Design review: a minibinder for an Oscillatoriophycideae HEAT repeat protein

The binder covers a surface of helices and loops on its target, a HEAT repeat domain-containing protein from Oscillatoriophycideae. Basic side chains lie beside hydrophobic ones on this surface, which extends to a tyrosine-bearing loop near the end of the chain. All structures and binding outcomes described here come from computation, and none has been measured.

Target sequence: MTIITLEDIAQYRSQLSDLTEAKSALEAIADCEGDLEDAAISLAIQVGQQPDTSDYLDGLAKRCRVALCQDVFKEDLQNNQIAAAVKYLIQGKICPSILATPVVIYAVKQGVNKFCEPLNYQVKSNDN

Starting binder, 70 residues: NMILTEEQIIDNAKKFSEILMEDFGDKVKNNPKAEGFHFFIFKILARENGIPEKYSEEIFKFAVKYVKEQ

In the starting model, binder helix 3 lies across the target's Val66, Gln70 and Ile94. Binder helix 1 runs from the target's loop residues Tyr121 and Lys124, past its Leu119, to its basic group of Lys62, Arg63 and Arg65. Each candidate is made from, and compared with, the best design so far, called the reference. The starting binder is the first reference.

1. Annotation for E48R: predicted to be strongly affinity-reducing. In the reference, Glu48 on binder helix 3 rests against target Gln70 and hydrogen bonds to the backbone of target Asp71, despite the nearby negative charge of that residue. Arginine looks like the better charge partner, yet this candidate has no reliably modelled binding position. The fit and backbone bond of glutamate may matter more than the repulsion. The mutation is dropped.

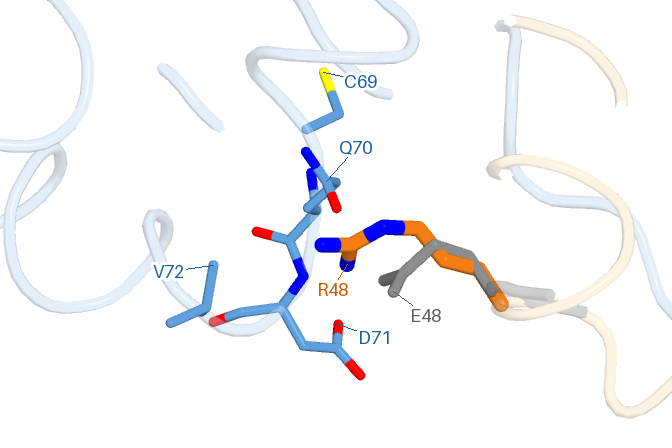
E48R overlaid on the reference pose, with the old side chain in gray, the new one in orange, and target Gln70, Asp71 and their neighbors in blue. Only one of the repeated predictions is pictured each time, with dashes for its possible hydrogen bonds; some don't hold up in repeat predictions, and the text doesn't count them.

2. After F37Y, the binder is predicted to bind about as before. Phe37 on binder helix 3 sits against target Ile94. Tyrosine preserves that contact and adds a hydrogen bond to the Ile94 backbone, while binder Asn12 and Lys27 gain contact with target Val123 and Arg63, respectively. The additions bring no clear advantage, perhaps because the hydroxyl only trades water for a protein partner. The reference keeps Phe37.

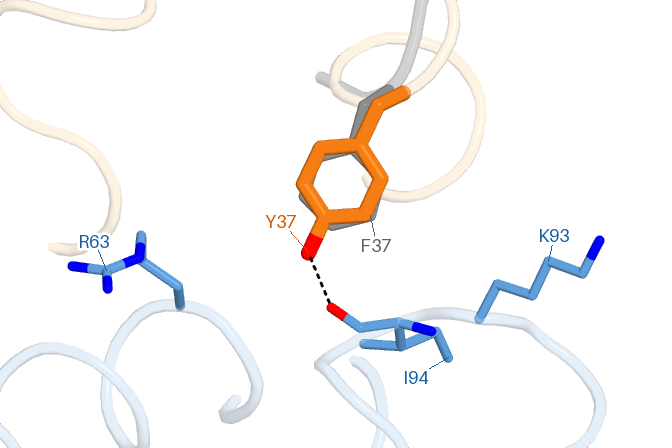
F37Y with target Arg63, Lys93 and Ile94.

3. For the binder carrying N12Y+L45G, the predicted association with the target is heavily disfavored relative to the reference. Asn12 on binder helix 1 only grazes target Val123 and Lys124, whereas Leu45 on helix 3 presses against target Val66. With both replaced, the binder cannot be placed with confidence. Glycine removes a hydrophobic side chain and tends to destabilize helices, making it the likelier cause, but the two effects are not separated. Neither mutation is kept.

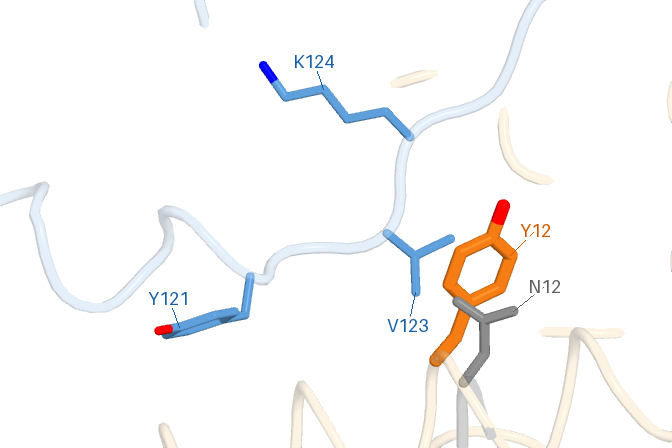
N12Y beside target Tyr121, Val123 and Lys124.

4. Annotation for L45R: strongly affinity-reducing in the prediction. Here binder Leu45 changes alone, and its contact with target Val66 gives way to a complex with no dependable arrangement. Burying a charge against a nonpolar side chain is costly, which suggests that this position needs to stay hydrophobic. The reference is unchanged.

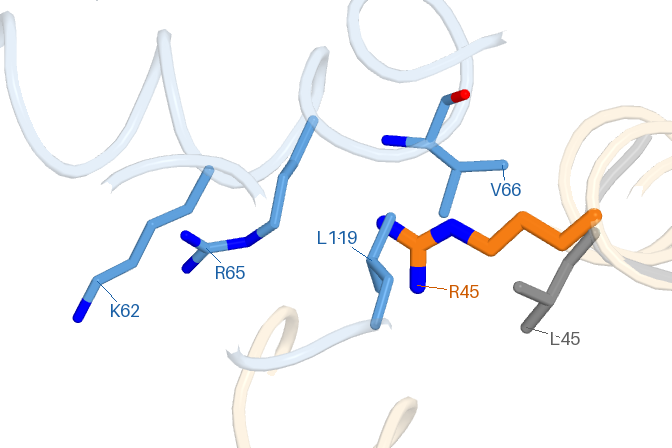
L45R overlaid on the reference pose, with target Lys62, Arg65, Val66 and Leu119.

5. After I44S, the binder is expected to bind far more loosely. Ile44 on binder helix 3 lies against target Val66 and Gln70, and the serine version yields no trustworthy bound structure. Small and polar, serine probably cannot cover the valine as a branched hydrocarbon does. Ile44 stays.

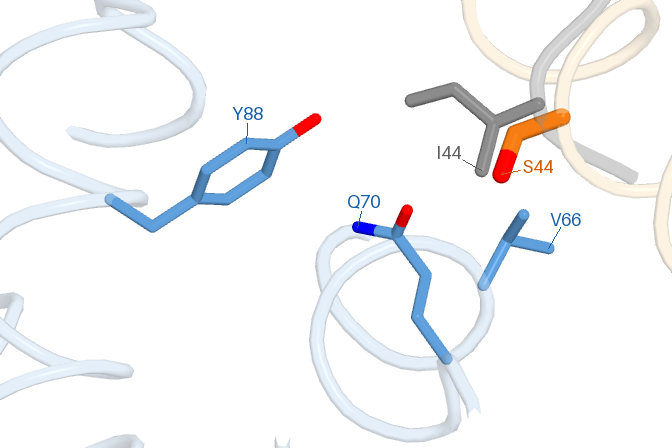
I44S overlaid on the reference pose, with target Val66, Gln70 and Tyr88.

6. For the binder carrying I41Y, the computed association is strongly disfavored relative to the reference. Ile41 is another residue of binder helix 3 that meets target Val66, and with tyrosine there the binder's placement becomes uncertain. A long, rigid ring with a polar tip may not fit the space that isoleucine occupies. The mutation is set aside.

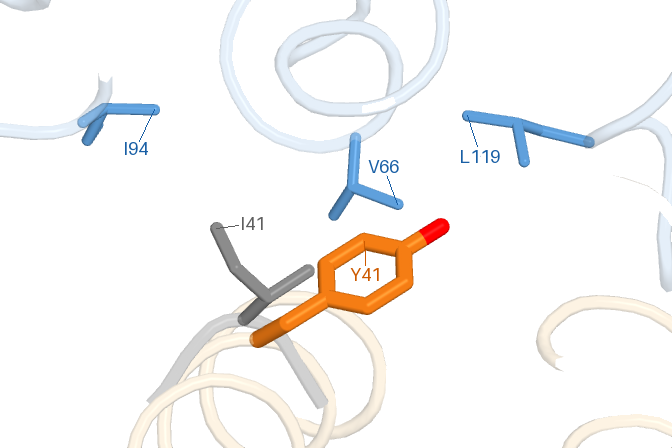
I41Y overlaid on the reference pose, with target Val66, Ile94 and Leu119.

7. Annotation for L45K+E48I: predicted to reduce affinity sharply. Lysine puts a charge where binder Leu45 meets target Val66, and isoleucine has no polar group to reproduce the bond from binder Glu48 to the backbone of target Asp71. No credible docking emerges. The result agrees with the arginine substitutions at both positions, though it does not apportion the loss. The starting binder remains the reference.

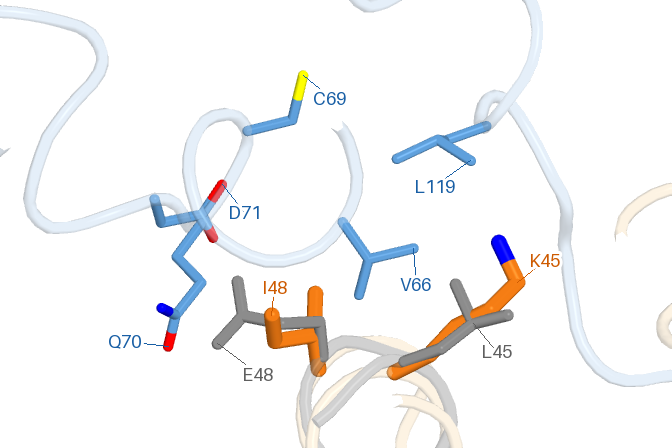
L45K+E48I overlaid on the reference pose, with target Val66, Gln70, Asp71 and Leu119.

8. After N12V+N49R, the binder is predicted to bind tighter. On binder helix 1, Val12 settles against target Tyr121 and Val123, where asparagine made only glancing contact with the loop. On binder helix 3, Arg49 exchanges asparagine's contact with target Tyr121 for hydrogen bonds to the backbones of target Leu119 and Tyr121, and also lies along Leu119. Either the nonpolar packing or the longer polar reach could account for the gain. Both mutations enter the new reference.

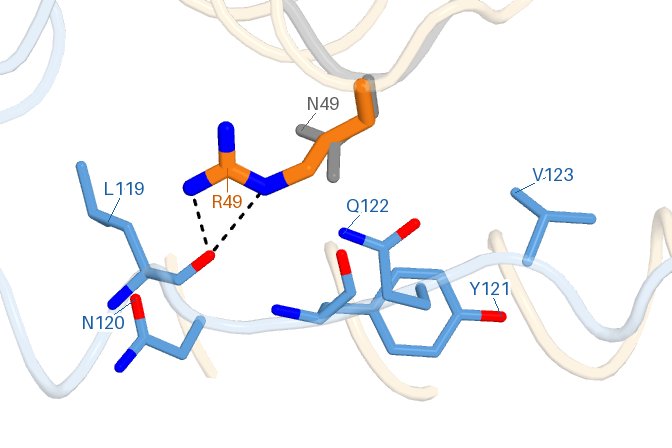
N49R with the target stretch from Leu119 to Val123.

9. For the binder carrying K27E, the modelled association is favored over the reference. Lys27 on binder helix 2 has no persistent target contact in the reference, and in the starting model it sits near the like charge of target Arg63. Glutamate forms a salt bridge with that arginine. Since this is the only mutation, matching the target's positive charge is a reasonable explanation. K27E is carried forward.

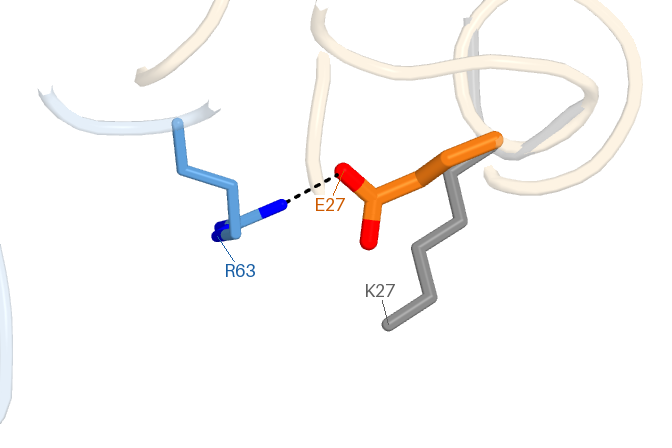
K27E with target Arg63.

10. Annotation for L45F: predicted to be strongly affinity-enhancing. Binder Leu45 sits firmly against target Val66, whereas phenylalanine only brushes target Val66, Leu119 and Tyr121, so its direct contacts do not explain the size of the gain. New contacts appear on binder helix 1: Gln8 meets target Val123, and both Asp11 and the backbone of Val12 hydrogen bond to target Tyr121. The larger hydrophobic side chain may help seat that helix against the target loop. This candidate becomes the reference.

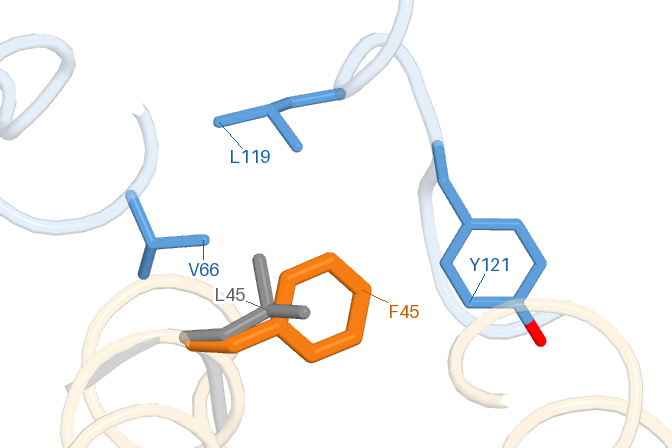
L45F among target Val66, Leu119 and Tyr121.

11. After T5S, the binder is expected to bind much as before. Thr5, in the binder loop ahead of helix 1, only skims target Asn126, and serine makes no lasting target contact. The lost methyl group appears to contribute little at this edge of the interface. The reference keeps Thr5.

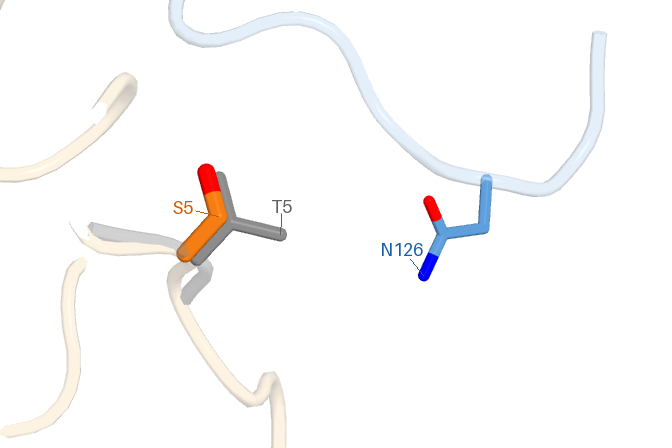
T5S with target Asn126.

12. For the binder carrying I44V, the predicted association is on par with the reference. Binder Ile44 now contacts target Val66, Ala67 and Gln70, and the shorter valine gives up Ala67 while retaining the others. Read alongside I44S, this suggests that hydrophobic cover of Val66 matters more than the exact length of the side chain. The mutation is not adopted.

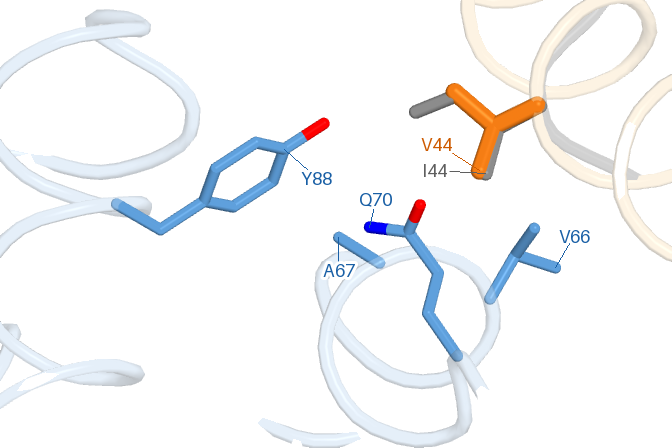
I44V with target Val66, Ala67, Gln70 and Tyr88.

13. Annotation for E22A+R49L: computed to be affinity-neutral. On binder helix 1, alanine loses the salt bridge from Glu22 to target Lys62 and scarcely reaches that residue. Binder Leu49 replaces arginine's backbone hydrogen bonds with nonpolar contact to target Tyr121 and Val123. The polar interactions may be dispensable, or the new packing may offset their loss. The reference retains Glu22 and Arg49.

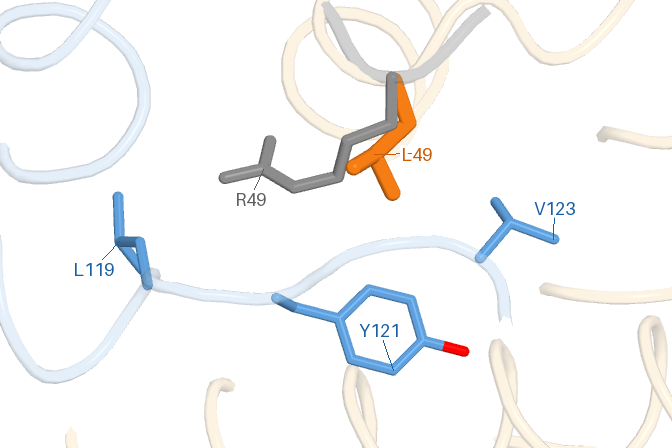
R49L beside target Leu119, Tyr121 and Val123.

14. After I19V+K65A, the binder's predicted affinity is about the same. Valine on binder helix 1 maintains the contact of Ile19 with target Leu119, and binder Phe45 now also rests against that leucine. Position 65, on binder helix 4, has no consistent target contact as lysine or alanine. A conservative trim and a change away from the interface both seem tolerated, but neither is carried forward.

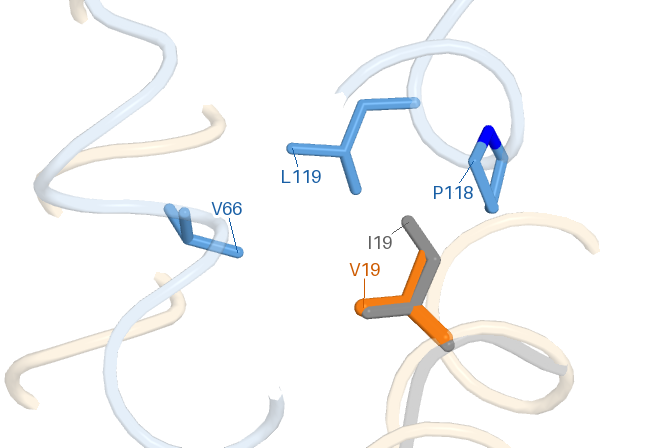
I19V with target Val66, Pro118 and Leu119.

15. For the binder carrying E22D+R49Q, the modelled association is level with the reference. Binder Asp22 keeps the negative charge but loses the salt bridge, only grazing target Lys62 and Pro118. Binder Gln49 lies against target Tyr121 without arginine's backbone bonds, and binder Phe45 gains contact with the same tyrosine. Together with candidate 13, this suggests that neither the bridge nor those bonds is essential in this background. The reference stands.

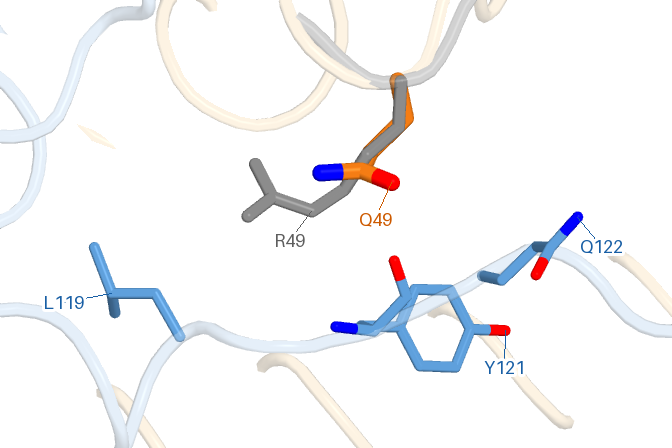
R49Q with target Leu119, Tyr121 and Gln122.

16. Annotation for Q8A: affinity-neutral by prediction. Gln8 on binder helix 1 touches target Val123 and hydrogen bonds to target Asn126 and the backbone of target Lys124. Alanine keeps only a faint contact with Lys124, and binder Arg49 also loses its bond to the backbone of target Tyr121. The contacts do not explain why so little changes, although hydrogen bonds exposed to water often add little net stability. Gln8 stays.

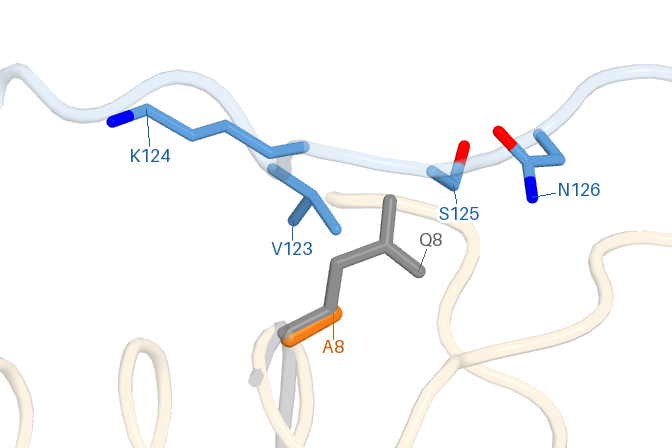
Q8A alongside target Val123, Lys124, Ser125 and Asn126.

17. After Q8K, the binder is predicted to bind about as tightly as the reference. Binder Lys8 still hydrogen bonds to the backbone of target Lys124 but lacks glutamine's contacts with target Val123 and Asn126. With alanine and lysine both tolerated, this position appears permissive. The mutation is not kept.

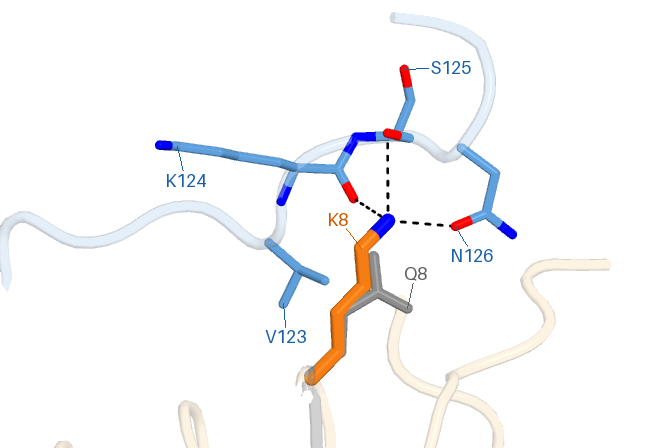
Q8K with the target stretch from Val123 to Asn126.

18. For the binder carrying I41L, the computed association is on par with the reference. Leucine preserves the contact of binder Ile41 with target Val66, and binder Phe45 picks up contact with target Tyr121. The contrast with I41Y suggests that the site accepts different branching in an aliphatic side chain of the same size. The reference keeps Ile41.

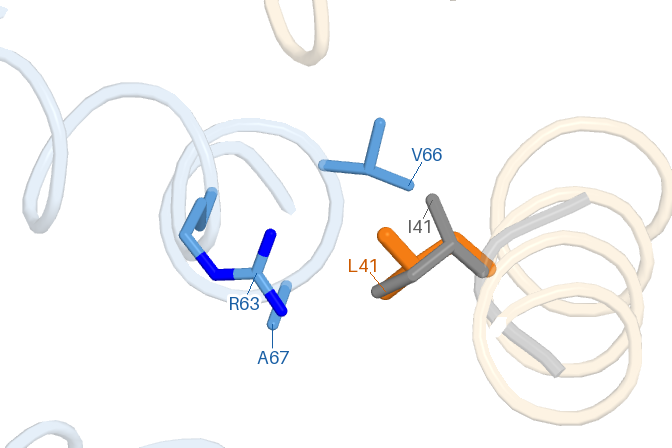
I41L with target Arg63, Val66 and Ala67.

The best design overall is candidate 10, which carries N12V+K27E+L45F+N49R relative to the start. It is predicted to bind far better than the starting binder, and its interface is modelled with confidence.

Final binder sequence: NMILTEEQIIDVAKKFSEILMEDFGDEVKNNPKAEGFHFFIFKIFARERGIPEKYSEEIFKFAVKYVKEQ

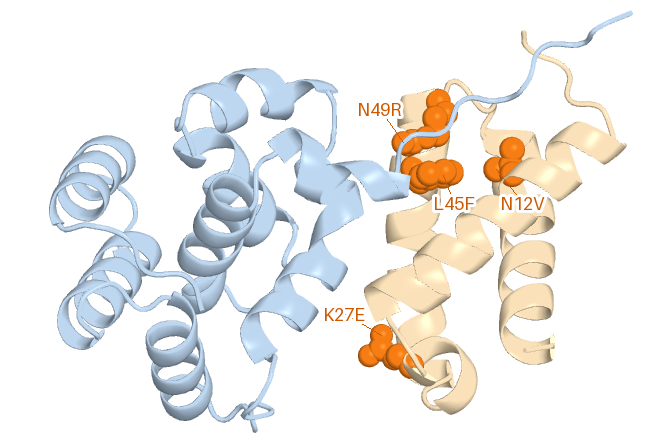
The whole final complex, with the target in pale blue, the binder in pale orange and the side chains that differ from the start as orange spheres.

Against this target, the predictions favor a hydrophobic face on binder helix 3, centered on target Val66. That means isoleucine or leucine at binder position 41, isoleucine or valine at 44, and phenylalanine in preference to leucine at 45. Aromatic residues at binder positions 37 and 40 cover target Ile94, while isoleucine or valine at binder position 19 meets target Leu119.

Around this core, the predictions favor glutamate at binder position 27, opposite target Arg63, and retention of binder Glu48 beside target Gln70 and Asp71. Binder Val12 and Arg49 are favored as a pair around target Tyr121, although leucine and glutamine also serve at 49 when paired with changes at 22. Binder Asp11 and Asp23 form modelled salt bridges with target Lys124 and Arg65, respectively, but like binder Phe40 they are untested by mutation. Binder positions 5, 8, 22 and 65 tolerate the substitutions tried.

The predictions argue against a positive charge at binder position 45, and probably glycine there too, as well as a small polar residue at 44 or a bulky tyrosine at 41. They also disfavor arginine at binder position 48, however inviting the neighboring target Asp71 makes it look.